The binder covers a mixed surface on YceD, the large ribosomal RNA subunit accumulation protein. Strands and a short helix offer hydrophobic side chains, several acidic residues lie among them, and an arginine stands toward one end.

Target: MKQGIPDTIKLFRFASRSLTFSQRYQVKDLPRISKLLSNQDSTVDVKLSFNLEEGKIPCIKGEIKLDAALTCQRCLDEVSLHLQPKFQLAFLQNEQQGETLSASFETILNTDEEFSTIEFITDEVLIVIPMTPMHKHKCASYQDTQPINQQKRENPFAILQQLKNTTKE

The starting design is a 67-residue minibinder: NPSAEREERRRKRLFRELKRLIVRFREAIAEFVEMLESGRYSDEELREAFQEIIDLFQEIVALLQQM

The binder's first helix lies along this surface. Its R6, R13, R16, R20 and R24 form salt bridges with target carboxylates, while its E27 pairs with the target's R32. Binder K19, I22, V23 and R26 rest on a hydrophobic stretch made of the target's L126, I127 and M131. All structures here are predictions, and every effect on binding is computed from them, not measured.

The first round makes R13→Q + R16→V + E27→S + E31→L in the binder, and predicted affinity falls sharply. The variant cannot be placed reliably on the target. It gives up the salt bridges from binder R13 to target E95, R16 to E106 and E124, and E27 to R32. That is a plausible cause, though the individual losses cannot be separated.

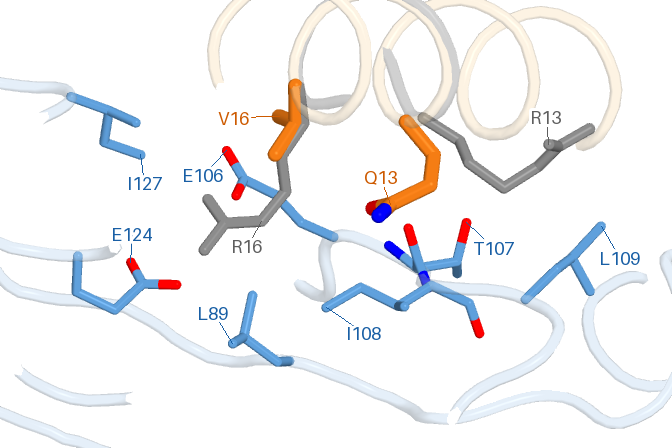
R13→Q and R16→V, laid onto the earlier pose near target L89, E106, T107 and E124, with old side chains gray, new ones orange and target residues blue. Only one of the repeated predictions is pictured each time, with dashes for its possible hydrogen bonds; the description keeps to bonds found in a majority of the models.

K19→S + V23→M + E27→Q + E34→A gives a much poorer predicted binder, again with no dependable pose. Serine offers less surface to target I127, methionine needs more room than valine beside target L126, and glutamine lacks the charge to pair with target R32. Any of these could contribute.

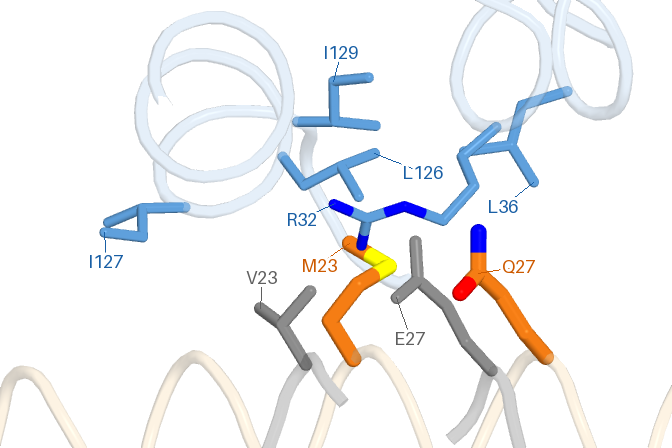
V23→M and E27→Q near target R32, L36, L126 and I127.

E34→D alone is predicted to be neutral. Neither acid makes a steady contact with the target, so shortening the side chain changes little. Elsewhere, binder R20 loses its salt bridge to target D123 at no evident cost. The starting design is kept.

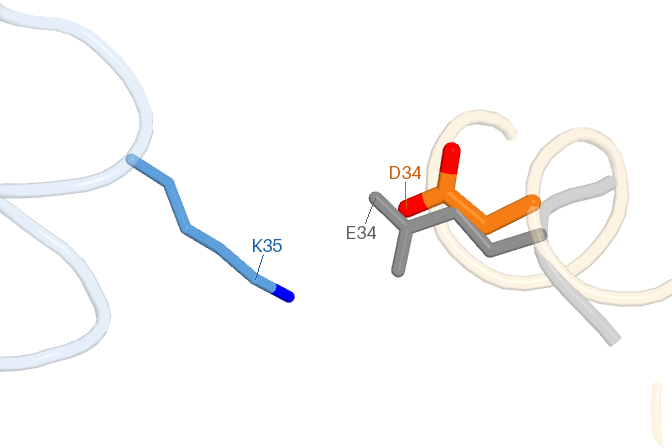
E34→D beside target K35.

Next, R16→K + K19→V + E27→W + E34→Q is predicted to destabilize the complex severely, and the binder's position becomes uncertain. Lysine keeps the charge at 16 but lacks arginine's broad guanidinium group, which may be needed to span target E106 and E124. Tryptophan also puts a bulky neutral ring where an acid faced target R32.

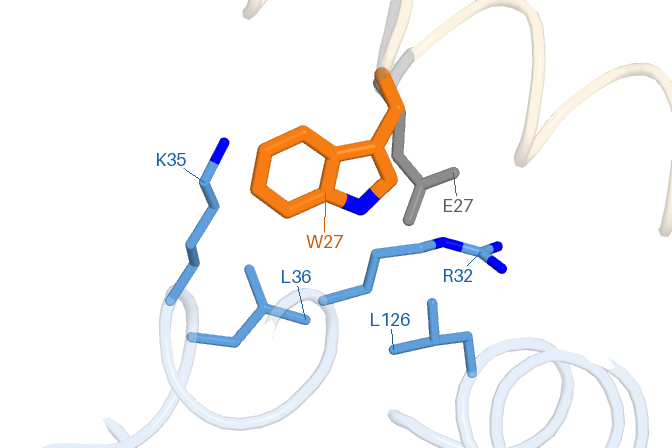
E27→W, laid onto the earlier pose near target R32, K35, L36 and L126.

With R16→H + E17→Q + K19→F + R26→H, predicted affinity drops steeply and no convincing complex forms. Histidine is shorter than arginine and mostly uncharged, so it probably replaces neither the salt bridges of binder R16 nor the reach of R26 to target M131. A rigid ring also takes over from the flexible lysine on target I127.

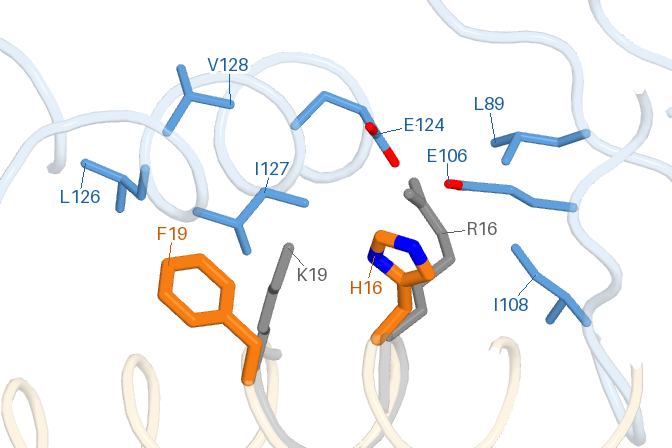
R16→H and K19→F, laid onto the earlier pose near target L89, E106, E124 and I127.

R20→Y makes a much better predicted binder. The arginine formed a salt bridge with target D123 and lay against I127. Tyrosine packs against both and adds a hydrogen bond to target E124. A ring with a polar tip seems well suited to this spot, where hydrophobic surface runs up against carboxylates. The gain comes despite binder R24 also losing its salt bridge to target E119, and this becomes the best design so far.

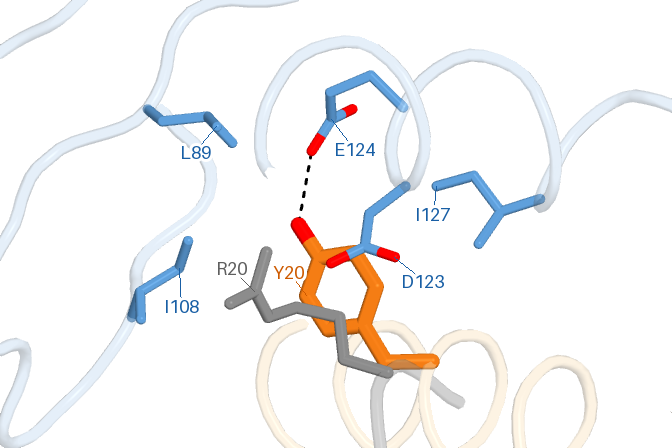
R20→Y among target L89, I108, D123, E124 and I127.

On that background, R24→W is predicted to be strongly deleterious. Binder R24 sat close to the like charge of target R32 but also paired with D123. Tryptophan gives up both the repulsion and the salt bridge, and with no trustworthy pose there are no new contacts to explain the result.

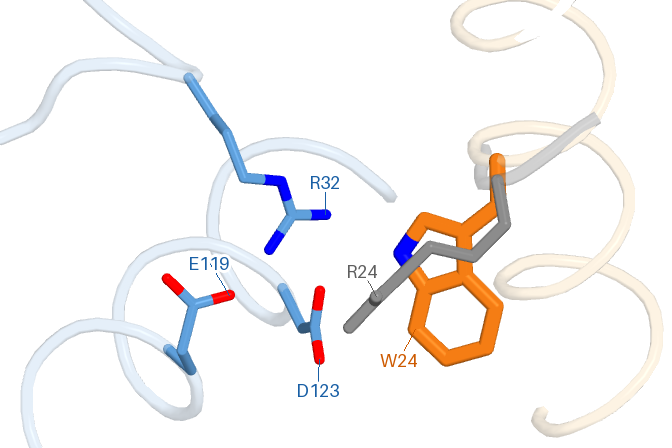
R24→W, laid onto the earlier pose near target R32, E119 and D123.

The following round combines R6→E + R24→W + E37→L + L63→V, and predicted affinity rises. Here binder W24 lies against target D123 and hydrogen bonds to it, keeping a polar link without placing a positive charge near R32. Binder E6 loses the salt bridge to target E99 and only grazes it, while L37 and V63, the latter on the second helix, make no steady target contact.

Since the same tryptophan fared badly alone, its effect evidently depends on the accompanying mutations, in a way the contacts do not reveal. All four are carried forward as the best design so far.

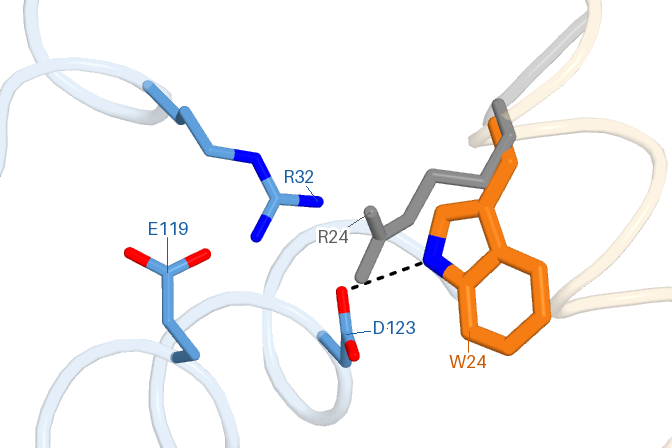
R24→W with target R32, E119 and D123.

E6→D + R16→P + V23→N + E27→I yields a far poorer predicted binder that finds no clear seat on the target. Proline removes the salt bridges of binder R16 and is likely to distort the helix. Asparagine puts a polar group against target L126 and I127, and isoleucine cannot pair with target R32.

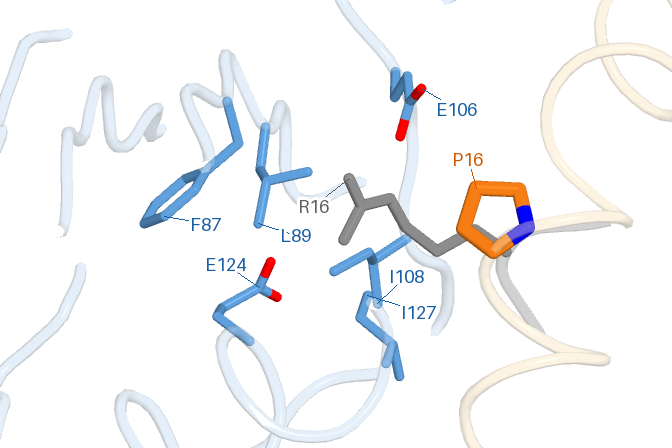
R16→P, laid onto the earlier pose near target F87, L89, E106 and E124.

R16→V + K19→E + V23→I + W24→R is predicted to destabilize the complex greatly. The binder adopts a different pose, with its V16 against target D123, L126 and I127, while positions 19, 23 and 24 no longer hold any steady contact. Losing the salt bridges at 16 may have freed the helix to shift, although three other mutations came with it.

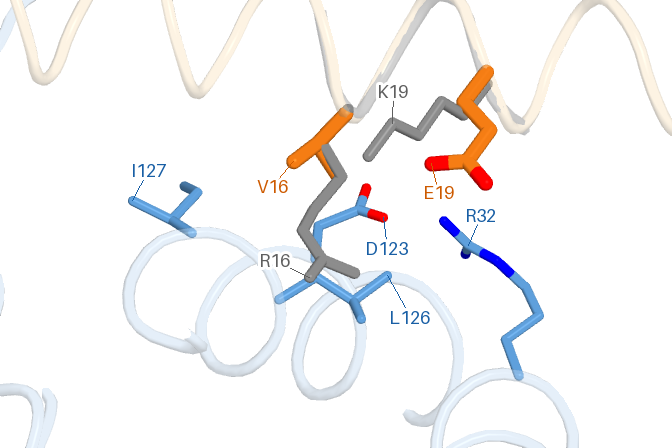
R16→V and K19→E near target R32, D123, L126 and I127, with the old binder laid onto the new pose.

When R16→V is made by itself, predicted affinity falls a long way and the pose is poorly defined. Binder R16 packed against target L89 while pairing with both E106 and E124. Valine has neither the length nor the charge to do this, and it favors helices less. This isolates R16 as an important residue and may account for part of the earlier losses involving it.

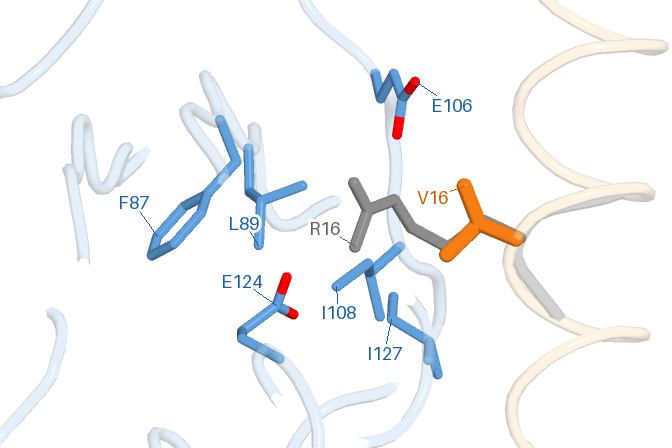
R16→V, laid onto the earlier pose near target L89, E106, I108 and E124.

E6→N + R13→H + K19→F + W24→K is predicted to be highly deleterious, leaving the binding mode unresolved. Binder R13 lay across target T107 and L109 and paired with E95, a double role that histidine is unlikely to fill. Lysine at 24 also trades the ring on target D123 for a positive charge that could approach R32.

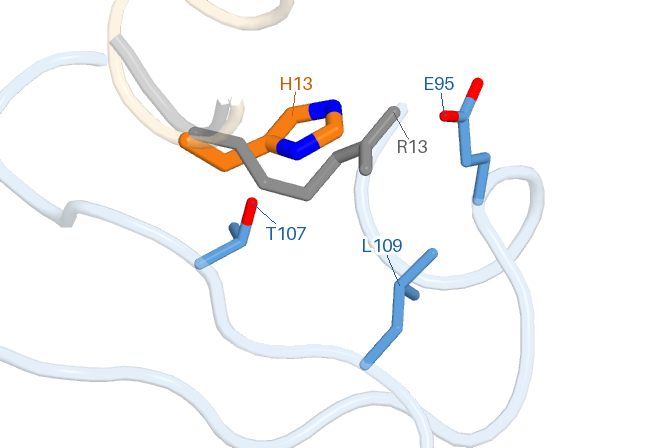
R13→H, laid onto the earlier pose near target E95, T107 and L109.

Predicted affinity also falls heavily with R13→Y + R16→K + Y20→F + E27→A, and no reliable pose emerges. Binder Y20 packs against target I108, D123 and I127 in the best design so far. Phenylalanine keeps that ring but drops the hydroxyl needed to bond to E124. With three salt-bridging residues replaced too, the hydroxyl's share is unknown.

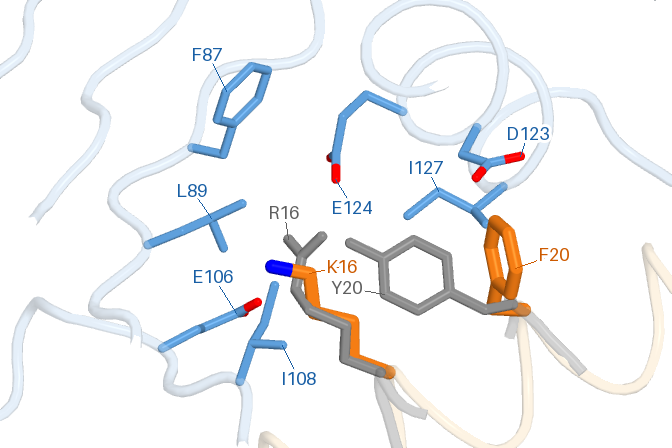
Y20→F and R16→K, laid onto the earlier pose near target E106, I108, D123, E124 and I127.

The single mutation E6→Y gives a much poorer predicted binder, with no well-supported placement. Binder E6 only brushed target E99, so the contacts do not explain a loss this large. A lightly engaged position is not necessarily free to change.

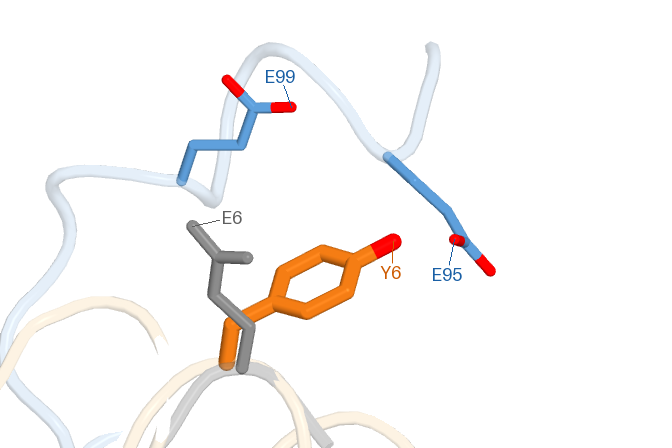
E6→Y, laid onto the earlier pose near target E95 and E99.

K19→Q is predicted to destabilize the complex markedly, and the pose again becomes doubtful. Binder K19 packs against target I127 without a salt bridge. Its long aliphatic stem may cover the isoleucine better than glutamine can, or its charge may complement the generally acidic surface.

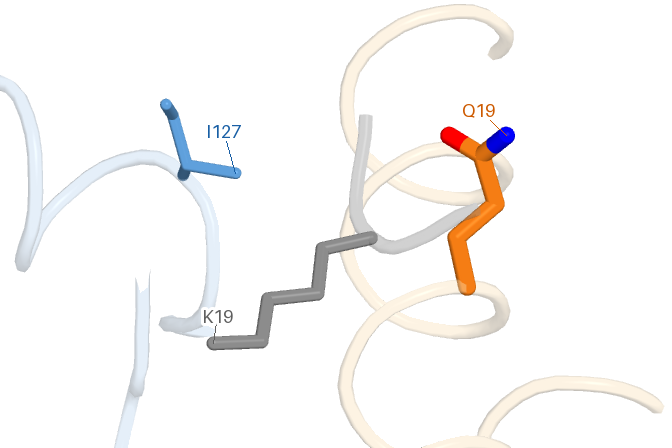
K19→Q next to target I127.

For K12→R + R13→N + Y20→M + E27→H, predicted affinity falls far, even though new hydrogen bonds appear. Binder R12 bonds to the backbone of target A103, and N13 to both the backbone and side chain of T107. However, the salt bridges to target E95 and R32 are gone, and binder R9 stops packing on T107. Methionine at 20 keeps target D123 and I127 but loses I108 and the bond to E124. The new contacts apparently cannot cover these losses.

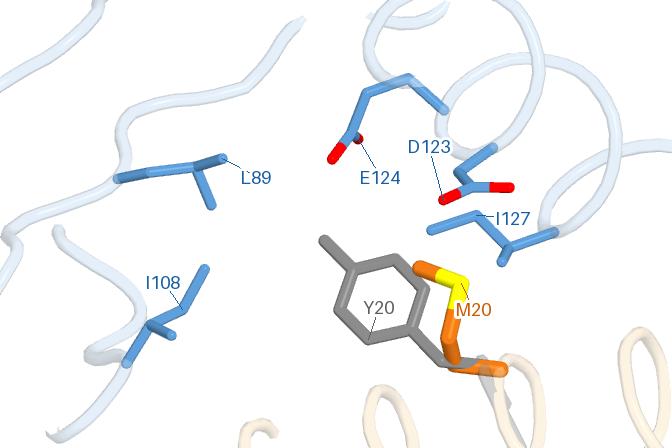
Y20→M among target L89, I108, D123, E124 and I127.

K19→R is predicted to be neutral. Arginine rests on target I127 as lysine did. Set beside the glutamine result, this suggests that a long, positively charged side chain is what suits the position, though it does not separate length from charge. The lysine stays.

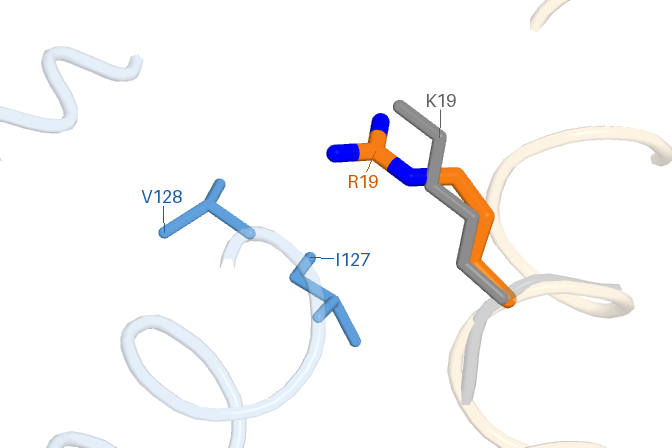
K19→R beside target I127 and V128.

E6→Q + R10→E + K19→L + Y20→M makes a far poorer predicted binder. Binder E10 brings a negative charge close to target E95, and R13 no longer packs against that residue. Leucine at 19 scarcely reaches target I127, so hydrophobicity alone does not preserve the contact. Methionine again lacks the tyrosine's contacts with target I108 and E124. Each is a credible contributor.

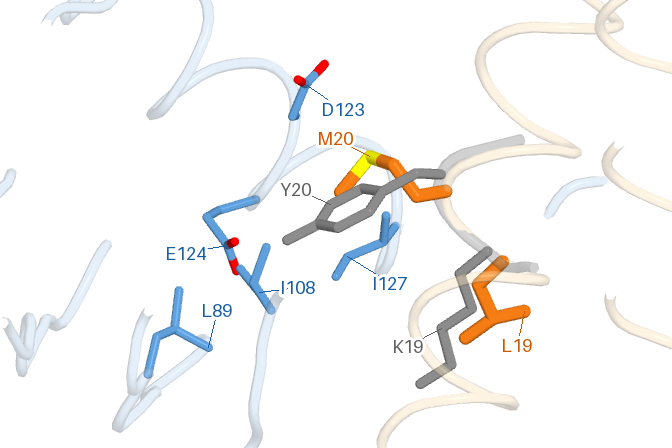
Y20→M and K19→L near target I108, D123, E124 and I127.

E27→L is predicted to be strongly deleterious. The salt bridge to target R32 gives way to glancing contacts with R32 and L126, and renewed packing of binder R26 on target M131 does not compensate. This single mutation points to a need for the acid at 27, consistent with the poor predictions for every combination that replaced it.

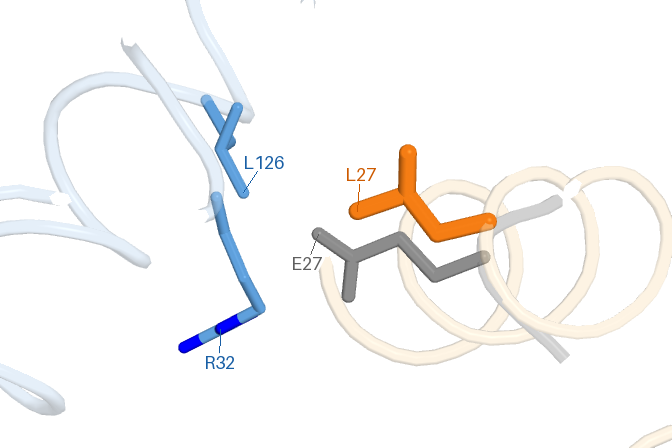
E27→L near target R32 and L126.

The best design overall carries R6→E + R20→Y + R24→W + E37→L + L63→V. It is a much better predicted binder than the start, and its interface is modelled with confidence.

Final design: NPSAEEEERRRKRLFRELKYLIVWFREAIAEFVEMLLSGRYSDEELREAFQEIIDLFQEIVAVLQQM

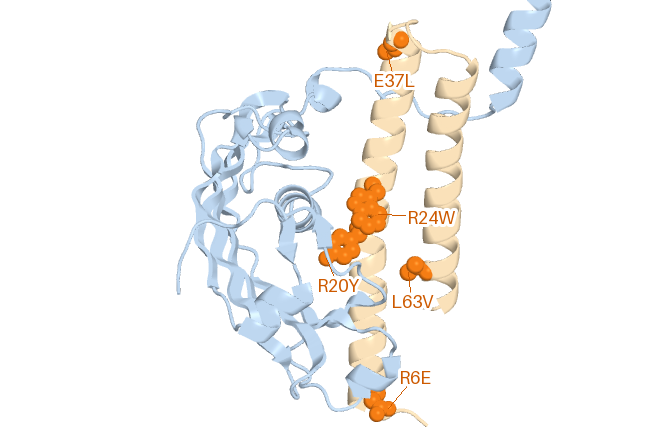
The whole final complex, with the target pale blue, the binder pale orange and the side chains that differ from the start as orange spheres.

The predictions favor a helix whose long side chains cover this target's hydrophobic patches while answering the charges beside them. Binder R16, spanning target L89, E106 and E124, and binder E27, paired with target R32, are both supported by single mutations. Position 20 gains most clearly from tyrosine, which packs on target I108, D123 and I127 and hydrogen bonds to E124. Position 19 favors lysine or arginine over target I127.

Other contacts rest on less direct evidence. Binder R13 pairs with target E95 and covers T107 and L109, R9 bonds to the backbone of target G98 and L101, and I22 and V23 meet the stretch formed by target L126, I127 and M131. Tryptophan at 24, against target D123, is favored only together with E6, L37 and V63.

The models argue against shortening or neutralizing the charged residues at 16, 19 and 27, against tyrosine at 6, and, more tentatively, against an acid near target E95. Added hydrophobicity or extra hydrogen bonds generally fail to make up for the salt bridges at 13, 16 and 27.